# Changing a nanobody's interface with a restriction enzyme domain protein

Target, a Type I restriction enzyme R protein N-terminal domain-containing protein from Bacteroidota: MIAIDFLGNSLQLRKHEGKTQVYDTVRRKWIALTPEEHVRQYLLQYLINTLQYPPSLIAVEKQIKLGSLAKRFDIVVYNREEHSPWLLAECKAPDVDINNNTLNQLLQYHNSLQCRYWLLCNGREAFCADASDTANIKWLETLPAYNG

Starting nanobody (VHH): QVQLVESGGGSVQAGGSLRLSCAASGYTLSTVTVGWFRQAPGKEREGVAALNTVDGTTYYADSVKGRFTVSLDNAKNTVYLQMNSLKPEDTALYYCAALVGLTSRGLDEKYYSYWGQGTQVTVSA

Co-folded model of the target and the binder:
Amino acid sequence: MIAIDFLGNSLQLRKHEGKTQVYDTVRRKWIALTPEEHVRQYLLQYLINTLQYPPSLIAVEKQIKLGSLAKRFDIVVYNREEHSPWLLAECKAPDVDINNNTLNQLLQYHNSLQCRYWLLCNGREAFCADASDTANIKWLETLPAYNG
Amino acid sequence: QVQLVESGGGSVQAGGSLRLSCAASGYTLSTVTVGWFRQAPGKEREGVAALNTVDGTTYYADSVKGRFTVSLDNAKNTVYLQMNSLKPEDTALYYCAALVGLTSRGLDEKYYSYWGQGTQVTVSA
Repeated sequence: MIAIDFLGNSLQLRKHEGKTQVYDTVRRKWIALTPEEHVRQYLLQYLINTLQYPPSLIAVEKQIKLGSLAKRFDIVVYNREEHSPWLLAECKAPDVDINNNTLNQLLQYHNSLQCRYWLLCNGREAFCADASDTANIKWLETLPAYNG
Repeated sequence: QVQLVESGGGSVQAGGSLRLSCAASGYTLSTVTVGWFRQAPGKEREGVAALNTVDGTTYYADSVKGRFTVSLDNAKNTVYLQMNSLKPEDTALYYCAALVGLTSRGLDEKYYSYWGQGTQVTVSA
């Protein structure tokens, strides 16, 4: 399990017609603030501002094609040269319990997608796997430095 | 570093009132869920009141409904717990806690990641 200090970064919020919205700096738009979106946006700012992941290599709610099938991931961080996924992240609302088995099931289901790092987060807990060898998953104690 | 600091505790006679404050440094309370918890000697810590600072939803334990009110002062980045009609059974160490995100389980301490040191409230018969 990884400790992430999400509150070290701020979000841009506004009220629009009685609803709270958050500004997504990657997609450059205001979006509805839900429990899961709240976690996703804090994680996004942590990756960019705290870990210095390059924003131009990050996509949010991005569809990744797997042959004739497609899967949308909450956050995708790309390799610089290959434009292939380097880290894939899924976010859950804080009320949803997660563990490393939850993340392992996700990455094994998508094992044809060659992505090194897999991240699962609910704003309370975070799990990150190095899936260079999907038969021998390495559970990380810290998020990786960007080296894609 | 995110820090939460409670204040406003003290001694009061039954029927009295106190207002607790939870001030945050290092982040804005208007983007989180804030909870108040208490622990009496020899008892487990329990949720008392919570405020979702984004949509204004509040949660109260049955034992304090109608007597306690949670609120946010955005300008001071402070959450308050107004405690009226205090009873001796309200005597406890009171904690402020915060969660990144929103929860419908605002009185369940397992969802809270950031905790203050606590402030003592003592209610005499």

The target site includes helical Phe6, Leu7, Pro35, His38 and Tyr42, strand residues Leu13 and Thr20, and loops carrying Pro94, Asp95, Asp97 and Arg124. The nanobody meets it mainly through its binding loops CDR1 and CDR3. Numbering is sequential along each chain, not an antibody scheme.

All structures and shifts in binding described here come from computation, not measurement.

## L102K + Y111P

In CDR3, Leu102 rests against target Pro35 and His38, and Tyr111 against target Pro94, Asp95 and Arg124. What happens with lysine and proline in their places?

Prediction: This mutant is predicted to bind much more weakly than the starting design, which remains the running best. It cannot be placed reliably on the target. Lysine may bury a charge and proline may distort the loop, but their effects cannot be separated.

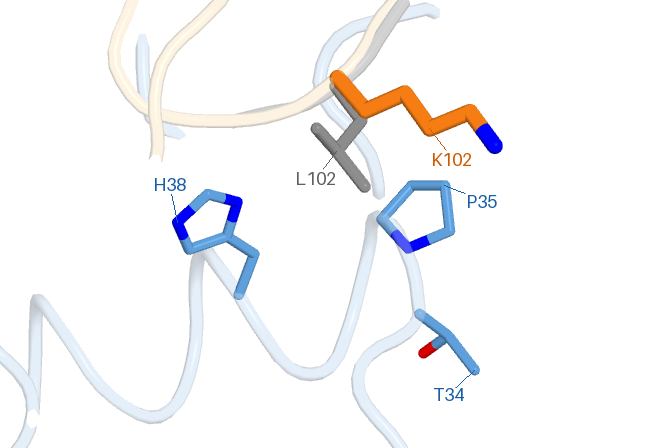
L102K laid onto the earlier pose, with the old side chain gray, the new one orange, and target Thr34, Pro35 and His38 blue. Dashes in these pictures mark polar contacts in a single prediction; a bond that most other predictions lack is treated as absent in the text.

## T31Q

Thr31 in CDR1 touches target Leu13 and hydrogen-bonds with target His38 and Tyr42. How does the longer glutamine compare?

Prediction: The mutant is predicted to bind more tightly and becomes the running best. Gln31 keeps those contacts and reaches target Leu11, hydrogen-bonding to its backbone. Nanobody Gly101 also gains a bond to target His38, so the benefit may lie partly in how neighboring residues settle.

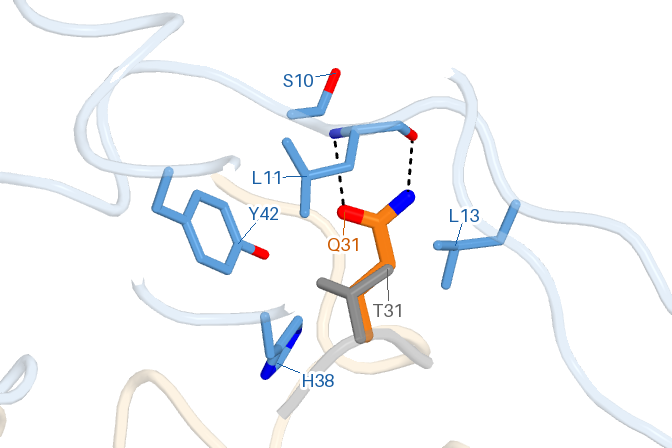
T31Q with target Leu11, Leu13, His38 and Tyr42.

## T103V

Thr103 in CDR3 hydrogen-bonds to target Asp95. What if a methyl replaces its hydroxyl?

Prediction: Binding is expected to stay about the same, and threonine is kept. Valine trades the bond for contact with target Pro94, apparently an even exchange.

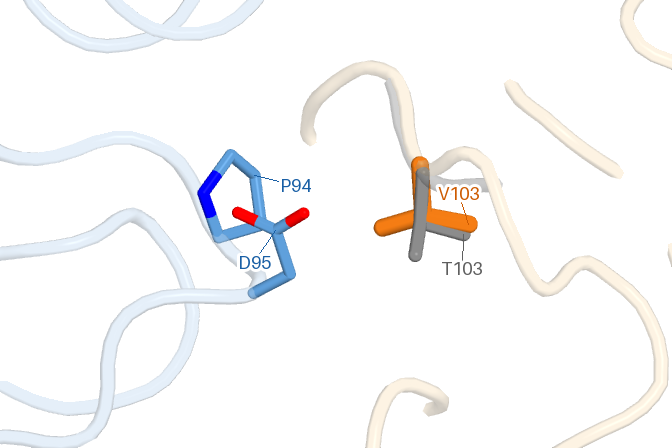
T103V beside target Pro94 and Asp95.

## Q31Y + Y111K

Nanobody Gln31 contacts target Leu11, Leu13, His38 and Tyr42, while Tyr111 lies against target Pro94, Asp95 and Arg124. How do tyrosine and lysine fare?

Prediction: The pair is predicted to bind far more weakly and is dropped. No dependable bound arrangement emerges. Tyrosine may fit poorly, and lysine may be repelled by target Arg124.

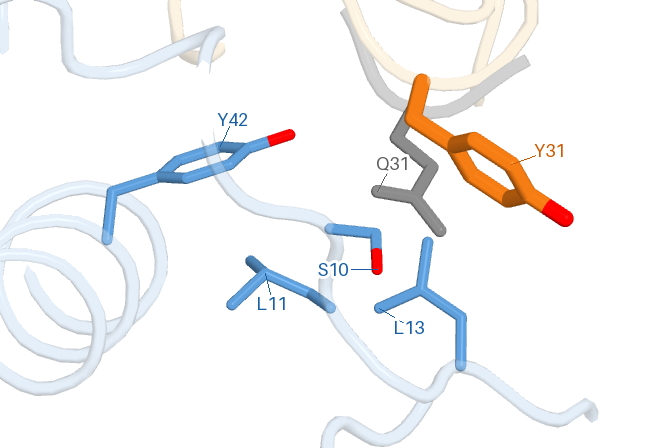
Q31Y near target Ser10, Leu11, Leu13 and Tyr42.

## Q31S + G106T

Nanobody Gln31 reaches target Leu11 and Leu13, whereas Gly106 in CDR3 has no lasting target contact. What follows from shrinking one and enlarging the other?

Prediction: Computed binding is essentially unchanged, so the running best stands. Ser31 loses both leucine contacts but still bonds to target His38 and Tyr42. Unless Thr106 compensates, glutamine's reach seems dispensable.

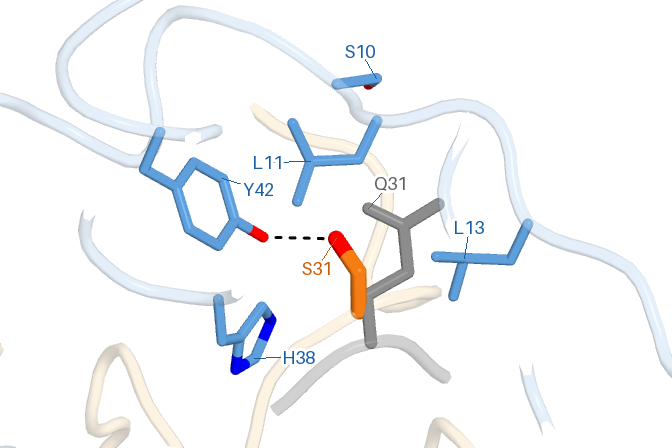
Q31S with target Leu11, Leu13, His38 and Tyr42.

## V100I + S113K

In CDR3, Val100 sits against target Phe6, Leu7 and Tyr42, and Ser113 grazes target Gly123 and Arg124. What do larger side chains do here?

Prediction: With both changes the nanobody is predicted to bind more tightly, and both carry forward. Ile100 contacts target Phe6 and Tyr42. Lys113 bonds to the backbone of target Ile4, while nanobody Tyr114 loses its bond to target Asp5. Fuller hydrophobic packing, the new bond, or both could be responsible.

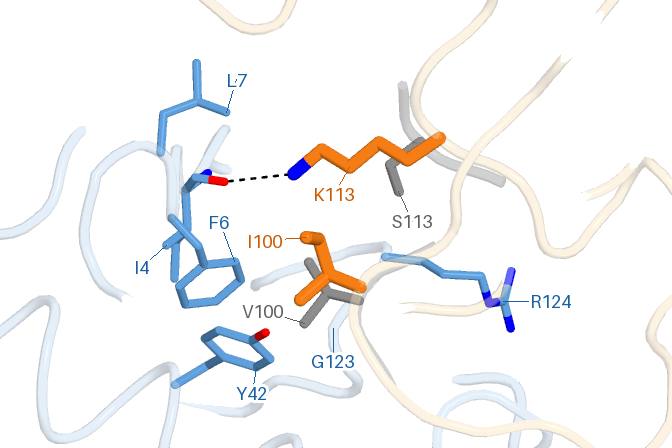
V100I + S113K among target Ile4, Phe6, Leu7, Tyr42 and Arg124.

## Q31I + L102V

Nanobody Gln31 now contacts target Leu11 and Leu13, and Leu102 touches target Pro35. How do side chains that branch near the backbone compare?

Prediction: This mutant is predicted to bind much more weakly and is set aside. Its position on the target is uncertain, so contacts offer no explanation. Losing glutamine's polar group or leucine's reach might matter.

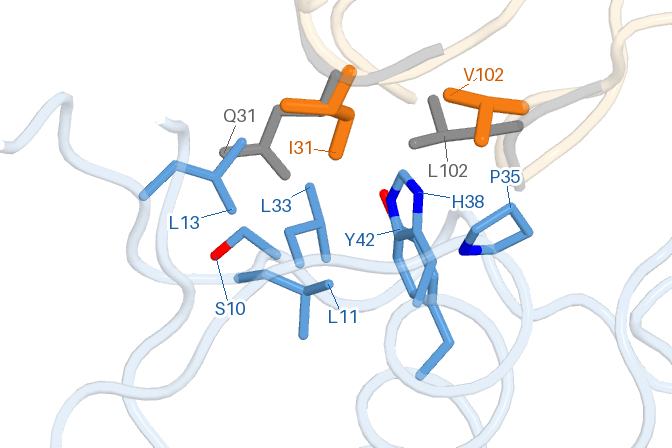
Q31I + L102V near target Leu11, Leu13, Pro35 and His38.

## Q31Y

Nanobody Gln31 bonds to the backbone of target Leu11 and touches target Leu13. What does tyrosine do on its own?

Prediction: The single mutant is predicted to bind more weakly, so glutamine stays. Tyr31 meets target Leu13, Thr20 and His38 but leaves Leu11. Nanobody Ser104 and Tyr114 regain hydrogen bonds, without rescuing it. Since serine also lacks the Leu11 bond, the ring's bulk is the likelier problem.

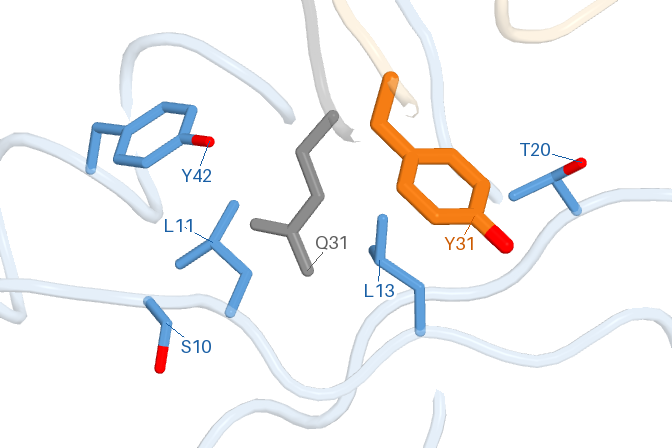
Q31Y with target Leu11, Leu13, Thr20 and Tyr42.

## Y27T

Tyr27 in CDR1 leans on target Leu7. How does the smaller threonine fare?

Prediction: Predicted to bind more tightly, this mutant becomes the running best. Thr27 still touches target Leu7 and adds a bond to its backbone, while nanobody Tyr114 gains bonds to that backbone and to target Asp5. Removing the ring may let these polar groups approach each other.

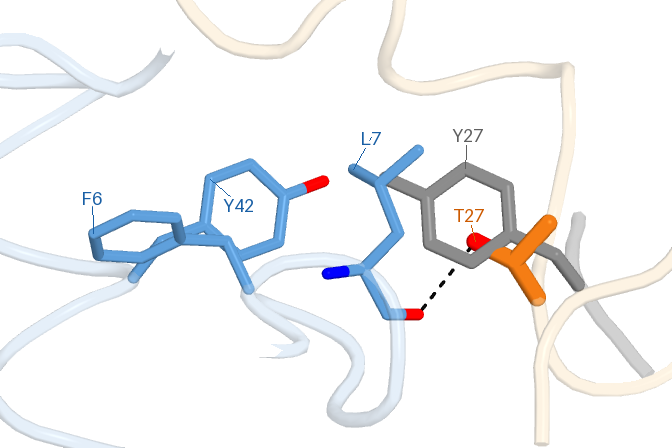
Y27T beside target Phe6, Leu7 and Tyr42.

## L99M + G106S

In the running best, neither Leu99 nor Gly106 of CDR3 touches the target consistently. What do methionine and serine do?

Prediction: The mutant is predicted to bind more tightly, and both changes are kept. Met99 only brushes target Pro94, and Ser106 has no regular partner. Elsewhere, nanobody Ile100 gains contact with target His38 and Pro94, while Gly101 and Thr103 in the same loop lose hydrogen bonds. These mixed shifts do not clearly explain the result.

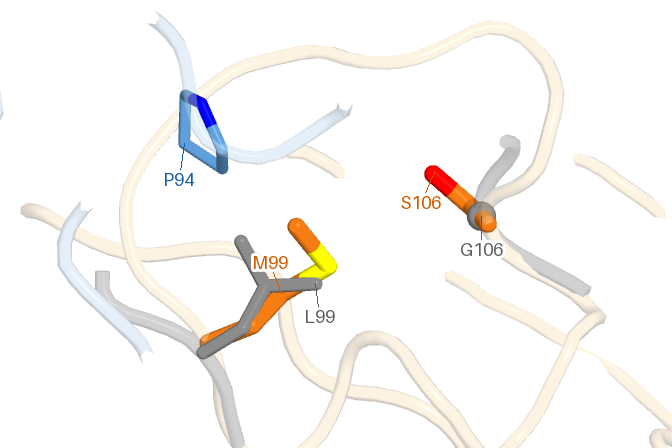
L99M + G106S with target Pro94.

## G26A + Y111F

Gly26 in CDR1 skims target Leu7 and Gly8, and nanobody Tyr111 rests on target Asp95 and Arg124. What comes of adding a methyl and removing a hydroxyl?

Prediction: Little difference in binding is expected, and neither change is kept. Ala26 remains peripheral, while Phe111 holds tyrosine's contacts and adds target Pro94. The hydroxyl appears unnecessary.

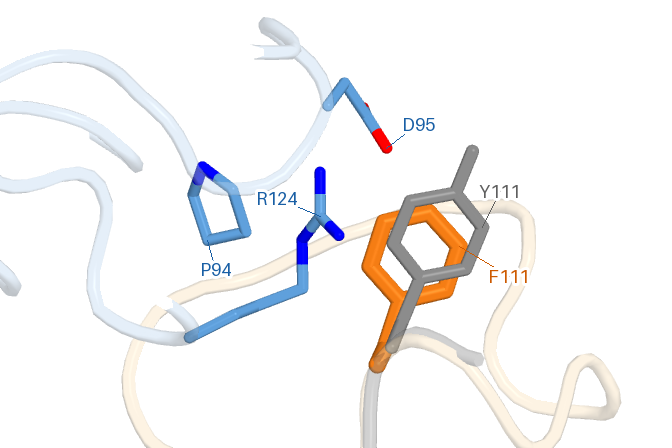
Y111F against target Pro94, Asp95 and Arg124.

## K110D + K113R

In CDR3, Lys110 forms a salt bridge with target Asp97, and Lys113 lies against target Arg124. How do aspartate and arginine compare?

Prediction: The nanobody is predicted to bind more weakly, so both lysines stay. Asp110 loses the bridge and only grazes target Arg124, whose backbone gains a bond from Arg113. The charge reversal is the likelier cause, though it is not tested alone.

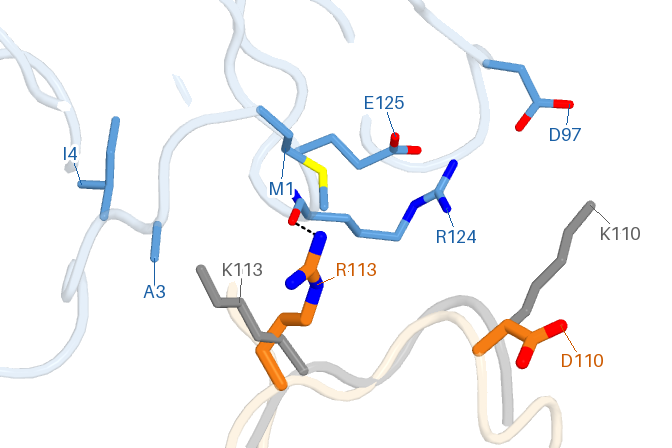
K110D + K113R near target Ile4, Asp97 and Arg124.

## T33I + T103I

Thr33 in CDR1 makes no persistent target contact, and Thr103 in CDR3 now only brushes target Asp95. What if both become isoleucine?

Prediction: This pair is predicted to bind more tightly and gives the new running best. Ile103 spans target Pro35, Pro94 and Asp95, while Ile33 still lacks a partner. Isoleucine may bridge the two nonpolar proline rings where valine reaches only one, although an indirect contribution from Ile33 is possible.

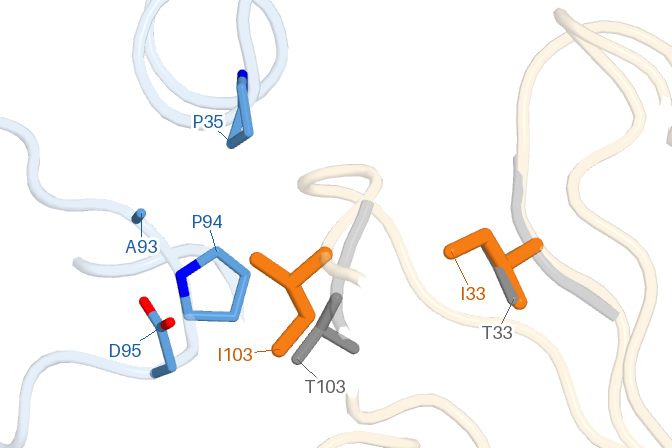
T33I + T103I with target Pro35, Pro94 and Asp95.

## V54N + Y111F

Val54 in CDR2 touches target Leu13 and Thr20, and nanobody Tyr111 meets target Pro94, Asp95 and Arg124. What do asparagine and phenylalanine bring?

Prediction: The mutant is predicted to bind far more weakly and is dropped. Asn54 bonds to target Thr20 but loses Leu13, whereas Phe111 keeps its partners. Because Y111F is tolerated alongside G26A, suspicion falls on placing a polar amide at a hydrophobic contact.

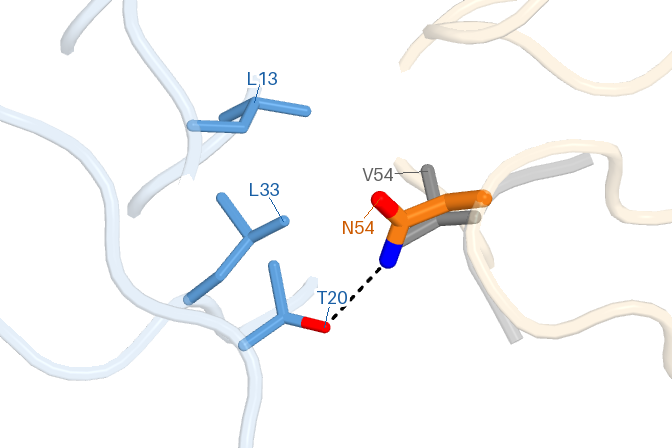
V54N beside target Leu13, Thr20 and Leu33.

## G101L + I103L

In CDR3, Gly101 bonds through its backbone to target His38, and Ile103 spans target Pro35, Pro94 and Asp95. How does leucine fare at each?

Prediction: Together they are predicted to make the nanobody bind much more weakly, and neither is kept. Leu101 touches target His38 without the bond, Leu103 retains only target Pro94, and nanobody Gln31 also loses its His38 bond. A side chain at 101 may crowd the helix, or leucine's shape may not suit 103.

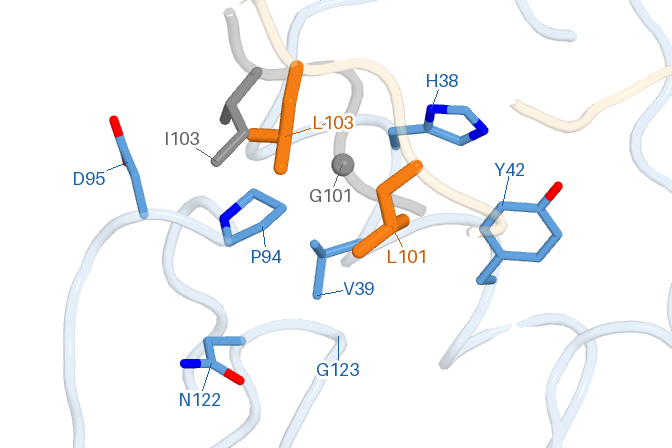
G101L + I103L among target His38, Tyr42, Pro94 and Asp95.

## V54I + L102R

Nanobody Val54 contacts target Leu13 and Thr20, and Leu102 contacts target Leu33 and His38. What happens with isoleucine and arginine?

Prediction: This mutant is predicted to bind far more weakly, leaving the running best in place. Ile54 keeps valine's partners. Arg102 turns to a salt bridge with target Asp95, and nanobody Ile103 loses both target prolines. Arginine probably disrupts more packing than its charge pair repays.

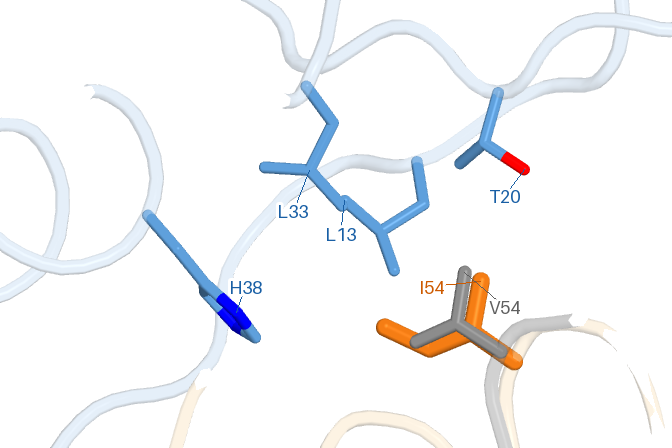
V54I with target Leu13, Thr20, Leu33 and His38.

## Y111M

Nanobody Tyr111 covers target Pro94, Asp95 and Arg124. What if a flexible chain replaces the ring?

Prediction: Modelled binding is about level, and tyrosine stays. Met111 keeps target Pro94 and Asp95 but not Arg124, suggesting that nonpolar bulk suffices here.

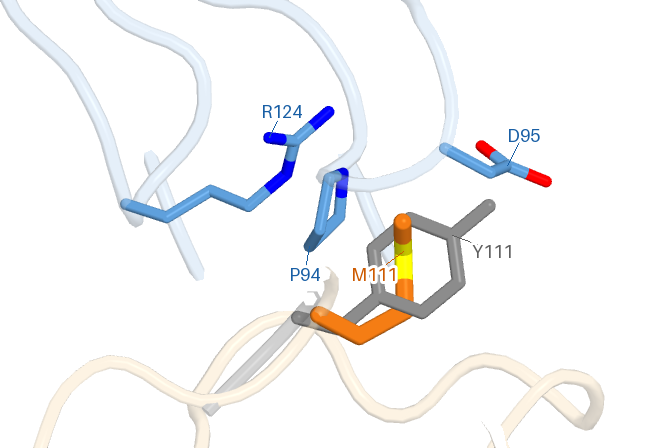
Y111M beside target Pro94, Asp95 and Arg124.

## The resulting design

The overall best carries Y27T + T31Q + T33I + L99M + V100I + T103I + G106S + S113K. It is predicted to bind much more tightly than the starting design, with a confidently modelled interface.

Final nanobody: QVQLVESGGGSVQAGGSLRLSCAASGTTLSQVIVGWFRQAPGKEREGVAALNTVDGTTYYADSVKGRFTVSLDNAKNTVYLQMNSLKPEDTALYYCAAMIGLISRSLDEKYYKYWGQGTQVTVSA

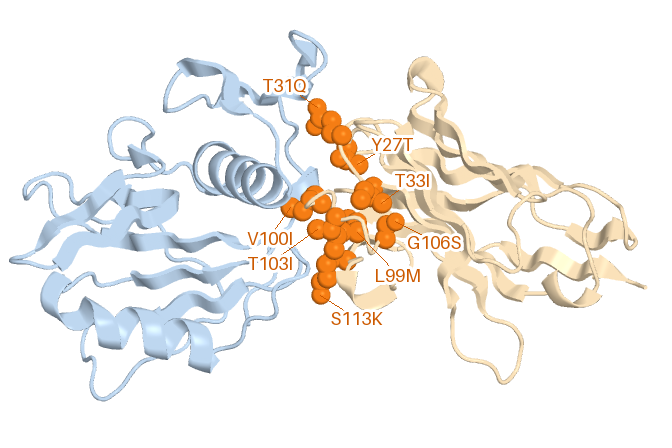
The final complex, with the target pale blue, the nanobody pale orange and changed side chains as orange spheres.

## What this target wants from a binder

The predictions favor a hydrophobic CDR3 core: Ile100 against target Phe6, Leu7 and Tyr42, Leu102 against target Leu33 and His38, and Ile103 between target Pro35 and Pro94. Within that core, Gly101 offers its backbone to target His38. Support for these choices comes mostly from paired changes.

Around the core, they favor threonine at nanobody position 27, working with Tyr114 along the target Leu7 backbone, and glutamine or perhaps serine at 31. Position 54 appears to need a nonpolar side chain, 110 a positive charge facing target Asp97, and 111 the bulk of tyrosine, phenylalanine or methionine.

They disfavor tyrosine at nanobody position 31. With the caution due to paired changes, they also argue against asparagine at 54, bulk at 101, a positive or shorter side chain at 102, an acid at 110, and proline or lysine at 111.